Design review of a nanobody against a DUF4168 domain-containing protein

The starting design is a 117-residue nanobody that sits across helical segments and a short connecting loop of its target, a DUF4168 domain-containing protein from Flavobacteriales. All structures and effects on binding described here come from computational prediction, not from laboratory measurement.

Target sequence: MKKLFLTLTLALASTALFAQIPSMNSMGIDPGKQTDMLMEQLASKIDMSDEQVAKMTDIHNEFFKAADKIVESGTMEQMNKLMGEKDSKVQSLLSKEDFIKYKEVTKQSTGALLDKMRKKSKE

Starting design: DVQLVESGGGVVQPGGSLRLSCVASGYTGSRLMMGWYRQAPGKEREKVAHIYSGGNTKYADSAKGRFTISRDESKNTVYLQMNSLRPEDTAAYYCRAWRFSKQESYWGQGTLVTVSS

Backbone model:
């Protein structure tokens, strides 16, 4: 009984190795770990298909990578746009009930990013 | 080259207990999430239990209250304690390890559990 359950391996080897240090320090965690923490919280509350998990993971890998750059050298307007684009993508993947849970789970991390943007603008 | 090796399967009477083990090796970096899946003859593979990197667990309805997933960090091993076994628990049991951010997923070769009626 061998080879019947070979893993489906997607060779998405690109990682956020160049994540901006200030954004990582603001959360103390690199973008890939931020995605893992969020996805674990979501998986404990929402039943997602394998396809939903893969797409949600991609969305958040890109989101945390971009958010790090915007905290380092961007504007509040850019951050708000990034958050809105992320929410639109997630909303298209989840049911209405699950999207409500998603927004509750992400509320605190969203607030932390906005607070970091405010602190940077005063420096 | 992540490898998962399951053990602890066997033949047991209804109402009996088994403990499955899955030893993980060959990976680096942060802790993988781990889980148990099973496939009975002629059926689709199904989730049994997950343990996340922070220690939270989630169970399929069929396992809830009878099965317990746990992890020994010092041995890189995840366990599935199966109590009150029933004939419908007869299946090949597979260990899975994964990480969301890199979309890595690894499977063991399986261990057979037979619950004779």
């Amino acid at each position: 009984m061998k080879k019947l359950f070979l893993t489906l391996t997607l060779a998405l080897a690109s990682t956020a190795l160049f994540a901006q240090i200030p954004s990582m320090n603001s959360m103390g965690i690199d973008p890939g770990k931020q995605t893992d923490m969020l996805m674990e919280q979501l998986a404990s509350k929402i039943d997602m298909s394998d396809e939903q998990v893969a797409k949600m993971t991609d969305i958040h890998n890109e989101f945390f990578k971009a958010a790090d750059k915007i905290v380092e050298s961007g504007t509040m307007e850019q951050m708000n746009k990034l958050m809105g684009e992320k929410d639109s993508k997630v909303q298209s993947l989840l049911s209405k009930e699950d999207f409500i849970k998603y927004k509750e789970v992400t509320k605190q991390s969203t607030g932390a990013l906005l607070d970091k943007m405010r602190k940077k603008s005063k420096e | 080259d992540v490898q998962l090796v399951e053990s602890g399967g066997g033949v047991v009477q209804p109402g009996g207990s088994l403990r499955l083990s899955c030893v993980a090796s060959g990976y680096t970096g942060s802790r993988l999430m781990m889980g148990w899946y099973r496939q009975a003859p002629g059926k689709e593979r199904e989730k049994v239990a997950h343990i996340y990197s922070g220690g939270n667990t989630k169970y399929a309805d069929s396992a809830k209250g009878r099965f317990t997933i746990s992890r020994d960090e010092s041995k890189n091993t995840v366990y599935l304690q199966m109590n009150s076994l029933r004939p419908e628990d007869t299946a090949a049991y597979y260990c899975r390890a994964w990480r969301f951010s890199k979309q890595e997923s690894y499977w063991g070769q399986g261990t057979l559990v037979t619950v004779s009626s």

Residues are numbered sequentially along each chain, not by an antibody scheme. The binder's M33 in CDR1 and Y52 and S53 in CDR2 gather around target E40, while binder K58 forms a salt bridge with target D47. In CDR3, F100 rests against target M39, E40 and V53, S101 hydrogen-bonds to target D36 and N61, and Q103 to target D58. Each step applies one or more swaps to the current lead, the best design so far, and is judged against it.

Step 1. The variant with G to I at position 29 is predicted to bind the target about equally well. This CDR1 position makes no lasting contact with the target as either residue, so the added hydrocarbon appears to have nothing to engage. The starting design remains the current lead.

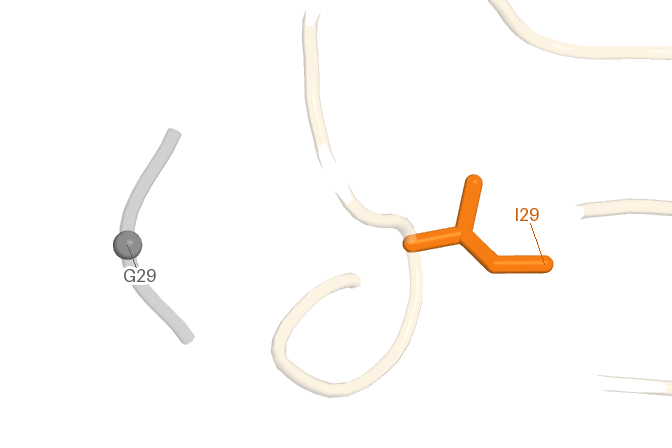
G to I at position 29, with the old binder laid onto the new pose and no target residue near enough to draw; close-ups show old side chains in gray, new ones in orange and target residues in blue. Here and below, any dashes link polar atoms that lie close in one sampled model; a bond that most other predictions lack is treated as absent in the text.

Step 2. The predicted effect of Y to W at position 52 is negative. The tyrosine lies against target E40 and A43, whereas the tryptophan variant cannot be placed reliably on the target. The larger double ring may fit poorly against this helix, and the swap is dropped.

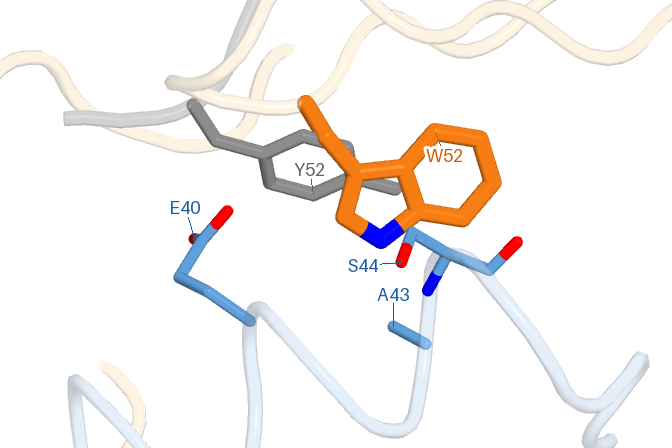
Y to W at position 52, beside target E40, A43 and S44.

Step 3. If Y to S at position 52, F to L at position 100 and Y to W at position 106 are applied, binding is expected to go down. Y52 and F100 both touch target E40, while Y106 in CDR3 has no stable contact. The variant has no dependable pose, plausibly because two interface rings disappear at once. None of the swaps is kept.

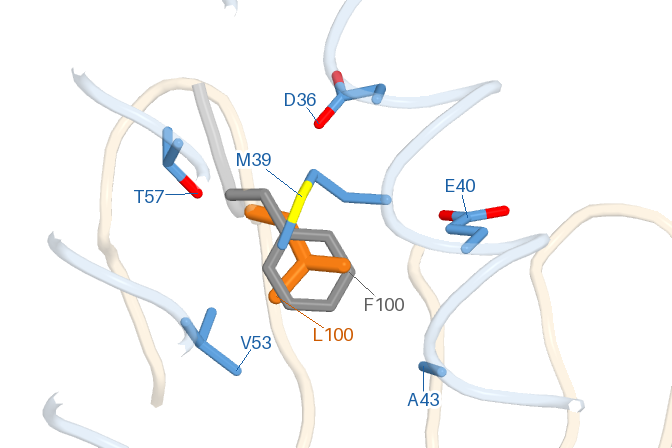
F to L at position 100, with target D36, M39, E40 and V53.

Step 4. Predicted affinity with F to L at position 100 and Y to F at position 106 goes down sharply. Again no trustworthy pose emerges, this time with Y52 intact. Of the two original residues only F100 engages the target, so losing its broad ring against M39, E40 and V53 is the likelier cause, though it is not isolated. Both swaps are discarded.

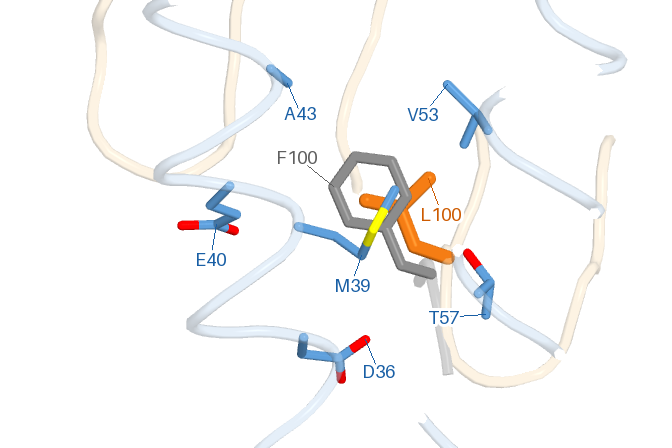
F to L at position 100, among target M39, E40, A43, V53 and T57.

Step 5. M to V at position 33 is computed to be strongly favorable. Both side chains rest against target E40, and binder Q103 gains a contact with target T57. A short, branched valine may supply the packing with less flexibility to lose than methionine, although the contacts alone hardly explain so large a gain. This variant becomes the current lead.

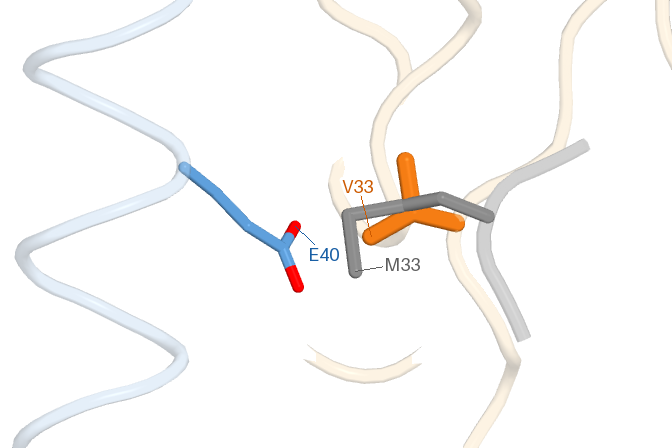
M to V at position 33, next to target E40.

Step 6. For S to T at position 53 with R to I at position 99, the affinity prediction points up. Threonine keeps serine's backbone and side-chain hydrogen bonds to target E40 and adds packing there, presumably through its extra methyl group. Position 99 only grazes target D36 before and after. Binder Q103 gains a hydrogen bond to the backbone of target A54, while F100 loses its backbone bond to target D36. The credit cannot be divided, and both swaps carry forward.

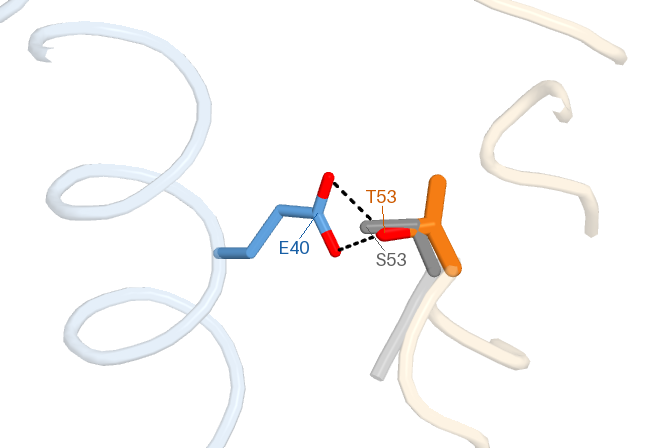
S to T at position 53, next to target E40.

Step 7. The variant with L to F at position 32, Y to F at position 52 and K to R at position 102 is predicted to bind about equally well. In the current lead, Y52 hydrogen-bonds to the backbone of target A43. Phenylalanine lacks the hydroxyl for that bond but still covers target E40, A43 and S44, suggesting that the ring matters more. Positions 32 and 102 make no lasting contact, and F100 recovers its backbone bond to target D36. The current lead stands.

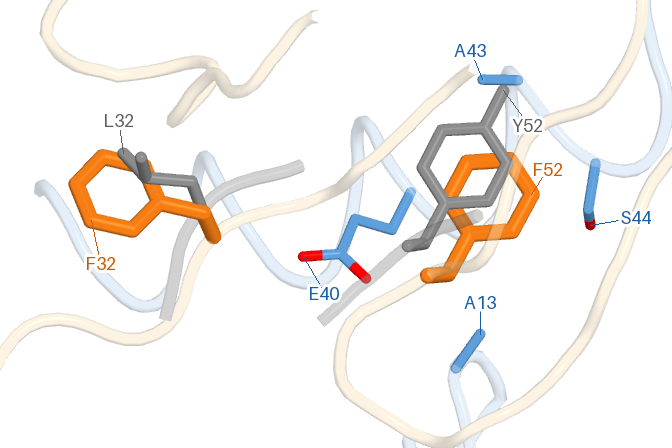
Y to F at position 52 and L to F at position 32, with target A13, E40, A43 and S44.

Step 8. The modelled effect of T to N at position 53, F to N at position 100 and S to T at position 101 is strongly negative. These swaps alter the hydrogen-bonding partners of target E40 and D36 and put a small polar amide where a ring meets target M39 and V53. No reliable pose results, and any of the three could contribute. All are dropped.

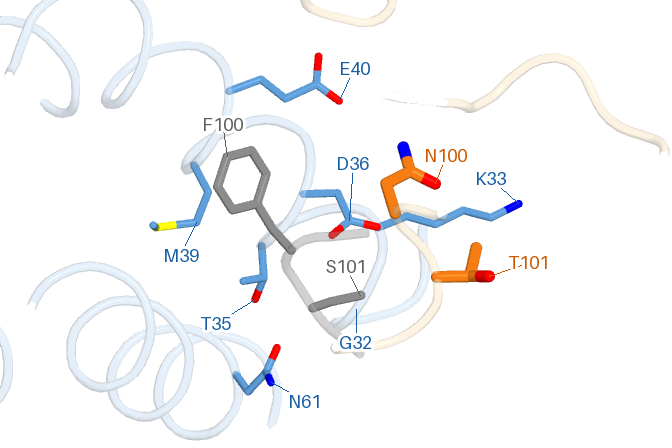
F to N at position 100 and S to T at position 101, laid onto the earlier design's pose near target G32, T35, D36, M39, E40 and N61.

Step 9. If R to M at position 31 and Y to F at position 52 are applied, binding is expected to fall steeply. Position 31 in CDR1 has no stable contact either way, and F52 keeps the ring's packing without the bond to target A43. The binder shifts, gaining a salt bridge from its R96 to target D50 and a backbone bond from F100 to target D36. These contacts do not explain the loss, and the variant is set aside.

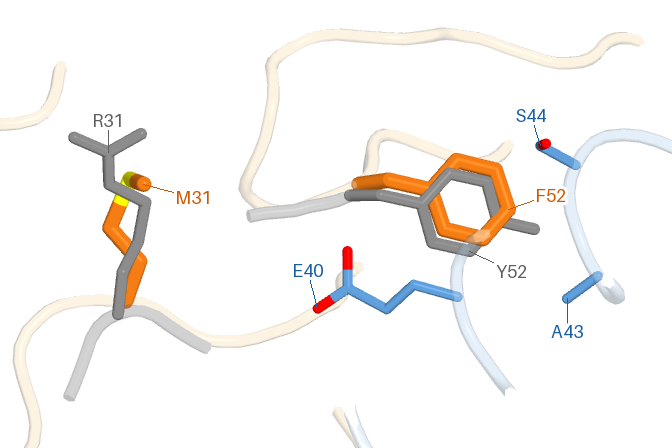
Y to F at position 52 and R to M at position 31, with target E40, A43 and S44.

Step 10. Predicted affinity with Y to F at position 52, I to V at position 99 and S to I at position 101 stays about the same. Of serine's hydrogen bonds, I101 keeps only the backbone bond to target D36, but it lies against target G32, T35, D36 and N61. F52 keeps its packing, and V99 still just brushes target D36. Binder R96 pairs with target D50 and F100 reaches target A43, while Q103 leaves target T57. New contacts may offset the lost hydrogen bonds. The current lead is unchanged.

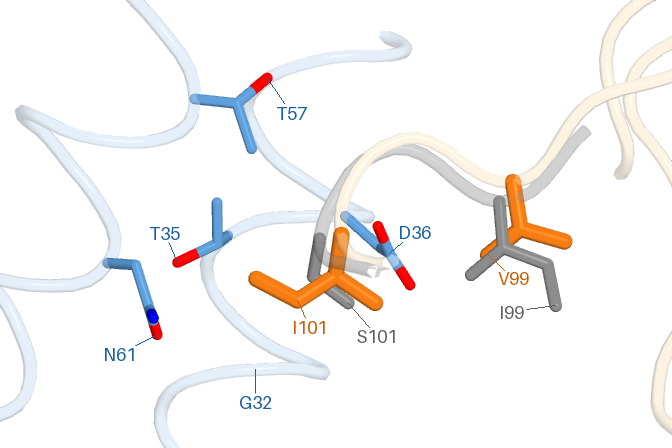
S to I at position 101 and I to V at position 99, with target G32, T35, D36, T57 and N61.

Step 11. Q to N at position 103 is computed to be strongly unfavorable. Both amides hydrogen-bond to target D58 and the backbone of A54, and both touch A54 and T57. Elsewhere, binder S101 loses its bond to the backbone of target G32, and R96 bridges to target D50. The local contacts offer no explanation, but a side chain one carbon shorter may strain CDR3 to reach the same partners. Glutamine stays.

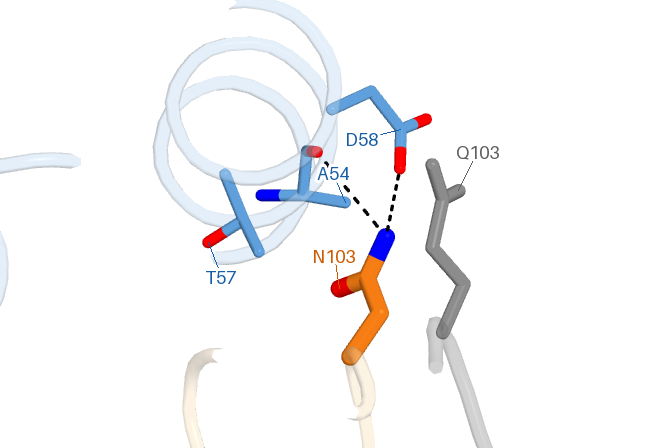
Q to N at position 103, beside target A54, T57 and D58.

Step 12. For T to S at position 28, Y to F at position 52 and I to F at position 99, the affinity prediction points far down. Position 28 in CDR1 has no lasting contact, F52 packs as before without the hydroxyl bond, and position 99 still only skims target D36. A bulky ring at 99 might disturb CDR3, but the contacts leave the cause open. Nothing is carried forward.

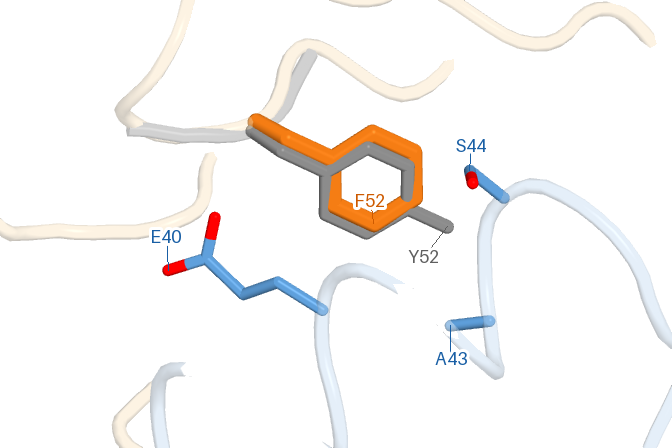
Y to F at position 52, against target E40, A43 and S44.

Step 13. The variant with T to Y at position 53, K to F at position 58 and Q to L at position 103 is predicted to bind far worse. Y53 retains only the backbone bond to target E40, F58 touches target D47 without a salt bridge, and L103 keeps its packing but cannot hydrogen-bond to target A54 or D58. The pose moves, S101 loses its bond to target G32, and binder R31 and R96 pair with target E40 and D50, respectively. Largely hydrophobic groups probably serve these acidic residues poorly. The current lead holds.

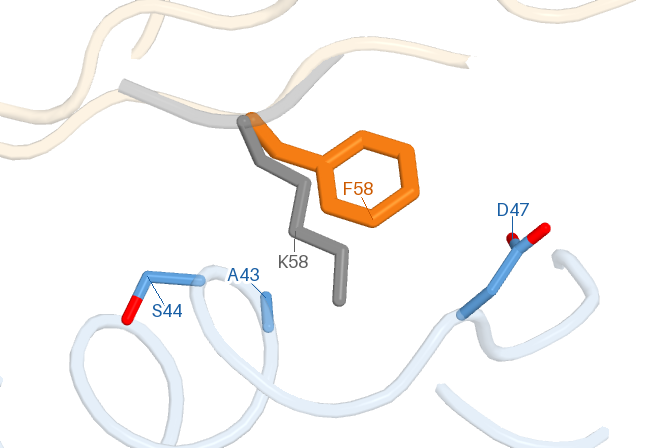
K to F at position 58, with the old binder laid onto the new pose near target A43, S44 and D47.

Step 14. The predicted effect of K to S at position 58 and S to K at position 101 is strongly negative. The variant cannot be placed with confidence. Serine cannot replace the salt bridge to target D47, and a long, charged lysine may not fit where S101 nestles against target G32 and T35. Neither swap is kept.

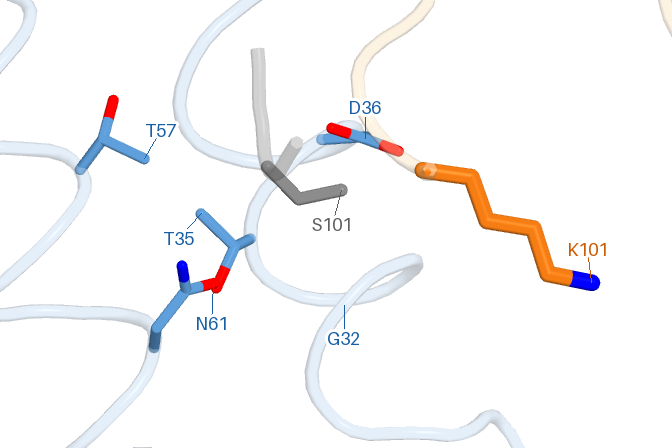
S to K at position 101, laid onto the earlier design's pose near target G32, T35, D36, T57 and N61.

Step 15. If Y to F at position 52, G to Q at position 54 and W to Q at position 98 are applied, binding is expected to go up. F52 stays against target E40, A43 and S44, position 54 in CDR2 only grazes target E40 as either residue, and position 98 in CDR3 has no stable contact. Binder R96 gains the salt bridge to target D50 as K58 loses its own to target D47. The R96 bridge also appears in poorer variants, so the contacts do not settle the cause. All three swaps enter the current lead.

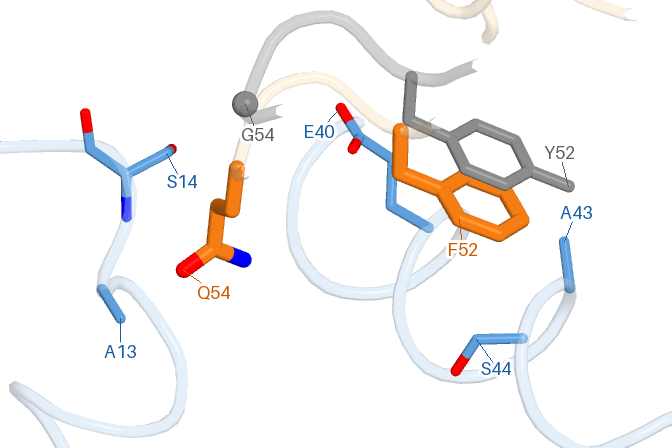
Y to F at position 52 and G to Q at position 54, with target A13, S14, E40, A43 and S44.

Step 16. Predicted affinity with R to M at position 31, K to R at position 102 and E to L at position 104 stays about the same. None of these loop positions holds a target contact before or after. M31 and F52 coexist here without the penalty of step 9, so their effect seems to depend on the surrounding sequence. The swaps are not adopted.

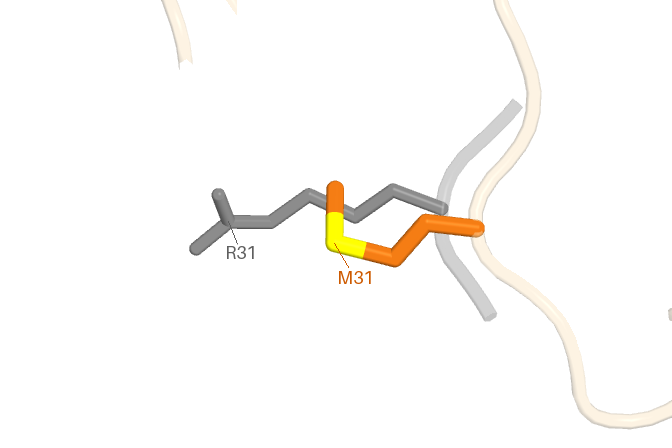
R to M at position 31, with no target residue close enough to draw.

Step 17. F to L at position 52 together with F to L at position 100 is computed to be strongly unfavorable. The two rings cover target M39, E40, A43, S44 and V53 between them, and the leucine variant has no credible pose. Hydrophobic character alone appears insufficient at one or both positions. Both phenylalanines stay.

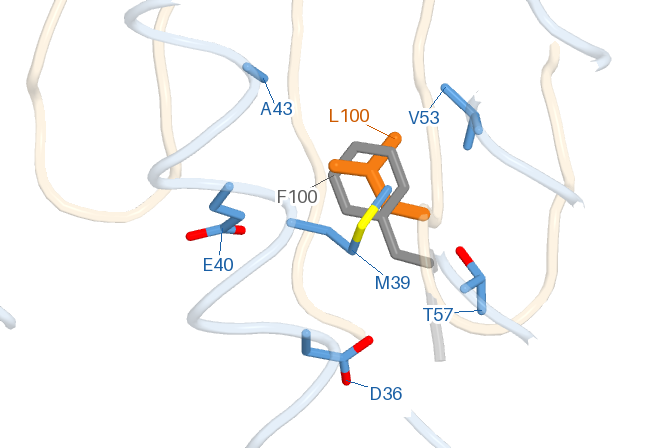
F to L at position 100, facing target D36, M39, E40, A43, V53 and T57.

The best design overall comes from step 15 and is predicted to bind far better than the start, with a confidently modelled interface. It carries M to V at position 33, Y to F at position 52, S to T at position 53, G to Q at position 54, W to Q at position 98 and R to I at position 99.

Final design: DVQLVESGGGVVQPGGSLRLSCVASGYTGSRLVMGWYRQAPGKEREKVAHIFTQGNTKYADSAKGRFTISRDESKNTVYLQMNSLRPEDTAAYYCRAQIFSKQESYWGQGTLVTVSS

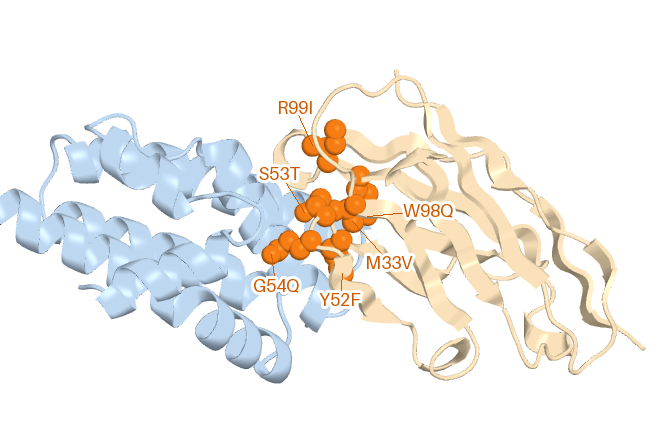
The whole final complex, with the target in pale blue, the binder in pale orange and side chains that differ from the start as orange spheres.

The predictions favor a binder that surrounds target E40 with a compact valine at 33, a single aromatic ring at 52, a small hydroxyl-bearing residue such as threonine at 53, and phenylalanine at 100, which also covers target M39 and V53. They favor the full length of glutamine at 103, facing target A54, T57 and D58. Serine suits 101 beside target D36, though isoleucine is tolerated in one combination. Positive charges complement the acidic patch nearby: in the final model, binder R96 pairs with target D50 and framework K47 with target D47, while binder K58 rests on target S44.

The predictions argue directly against tryptophan at 52 and asparagine at 103. Every variant that replaces F100 or K58, removes the ring at 52, or puts asparagine or tyrosine at 53 also fares worse, though always alongside other swaps. Positions with little target contact often tolerate change, but they figure in both predicted gains and steep losses, so they cannot be assumed neutral.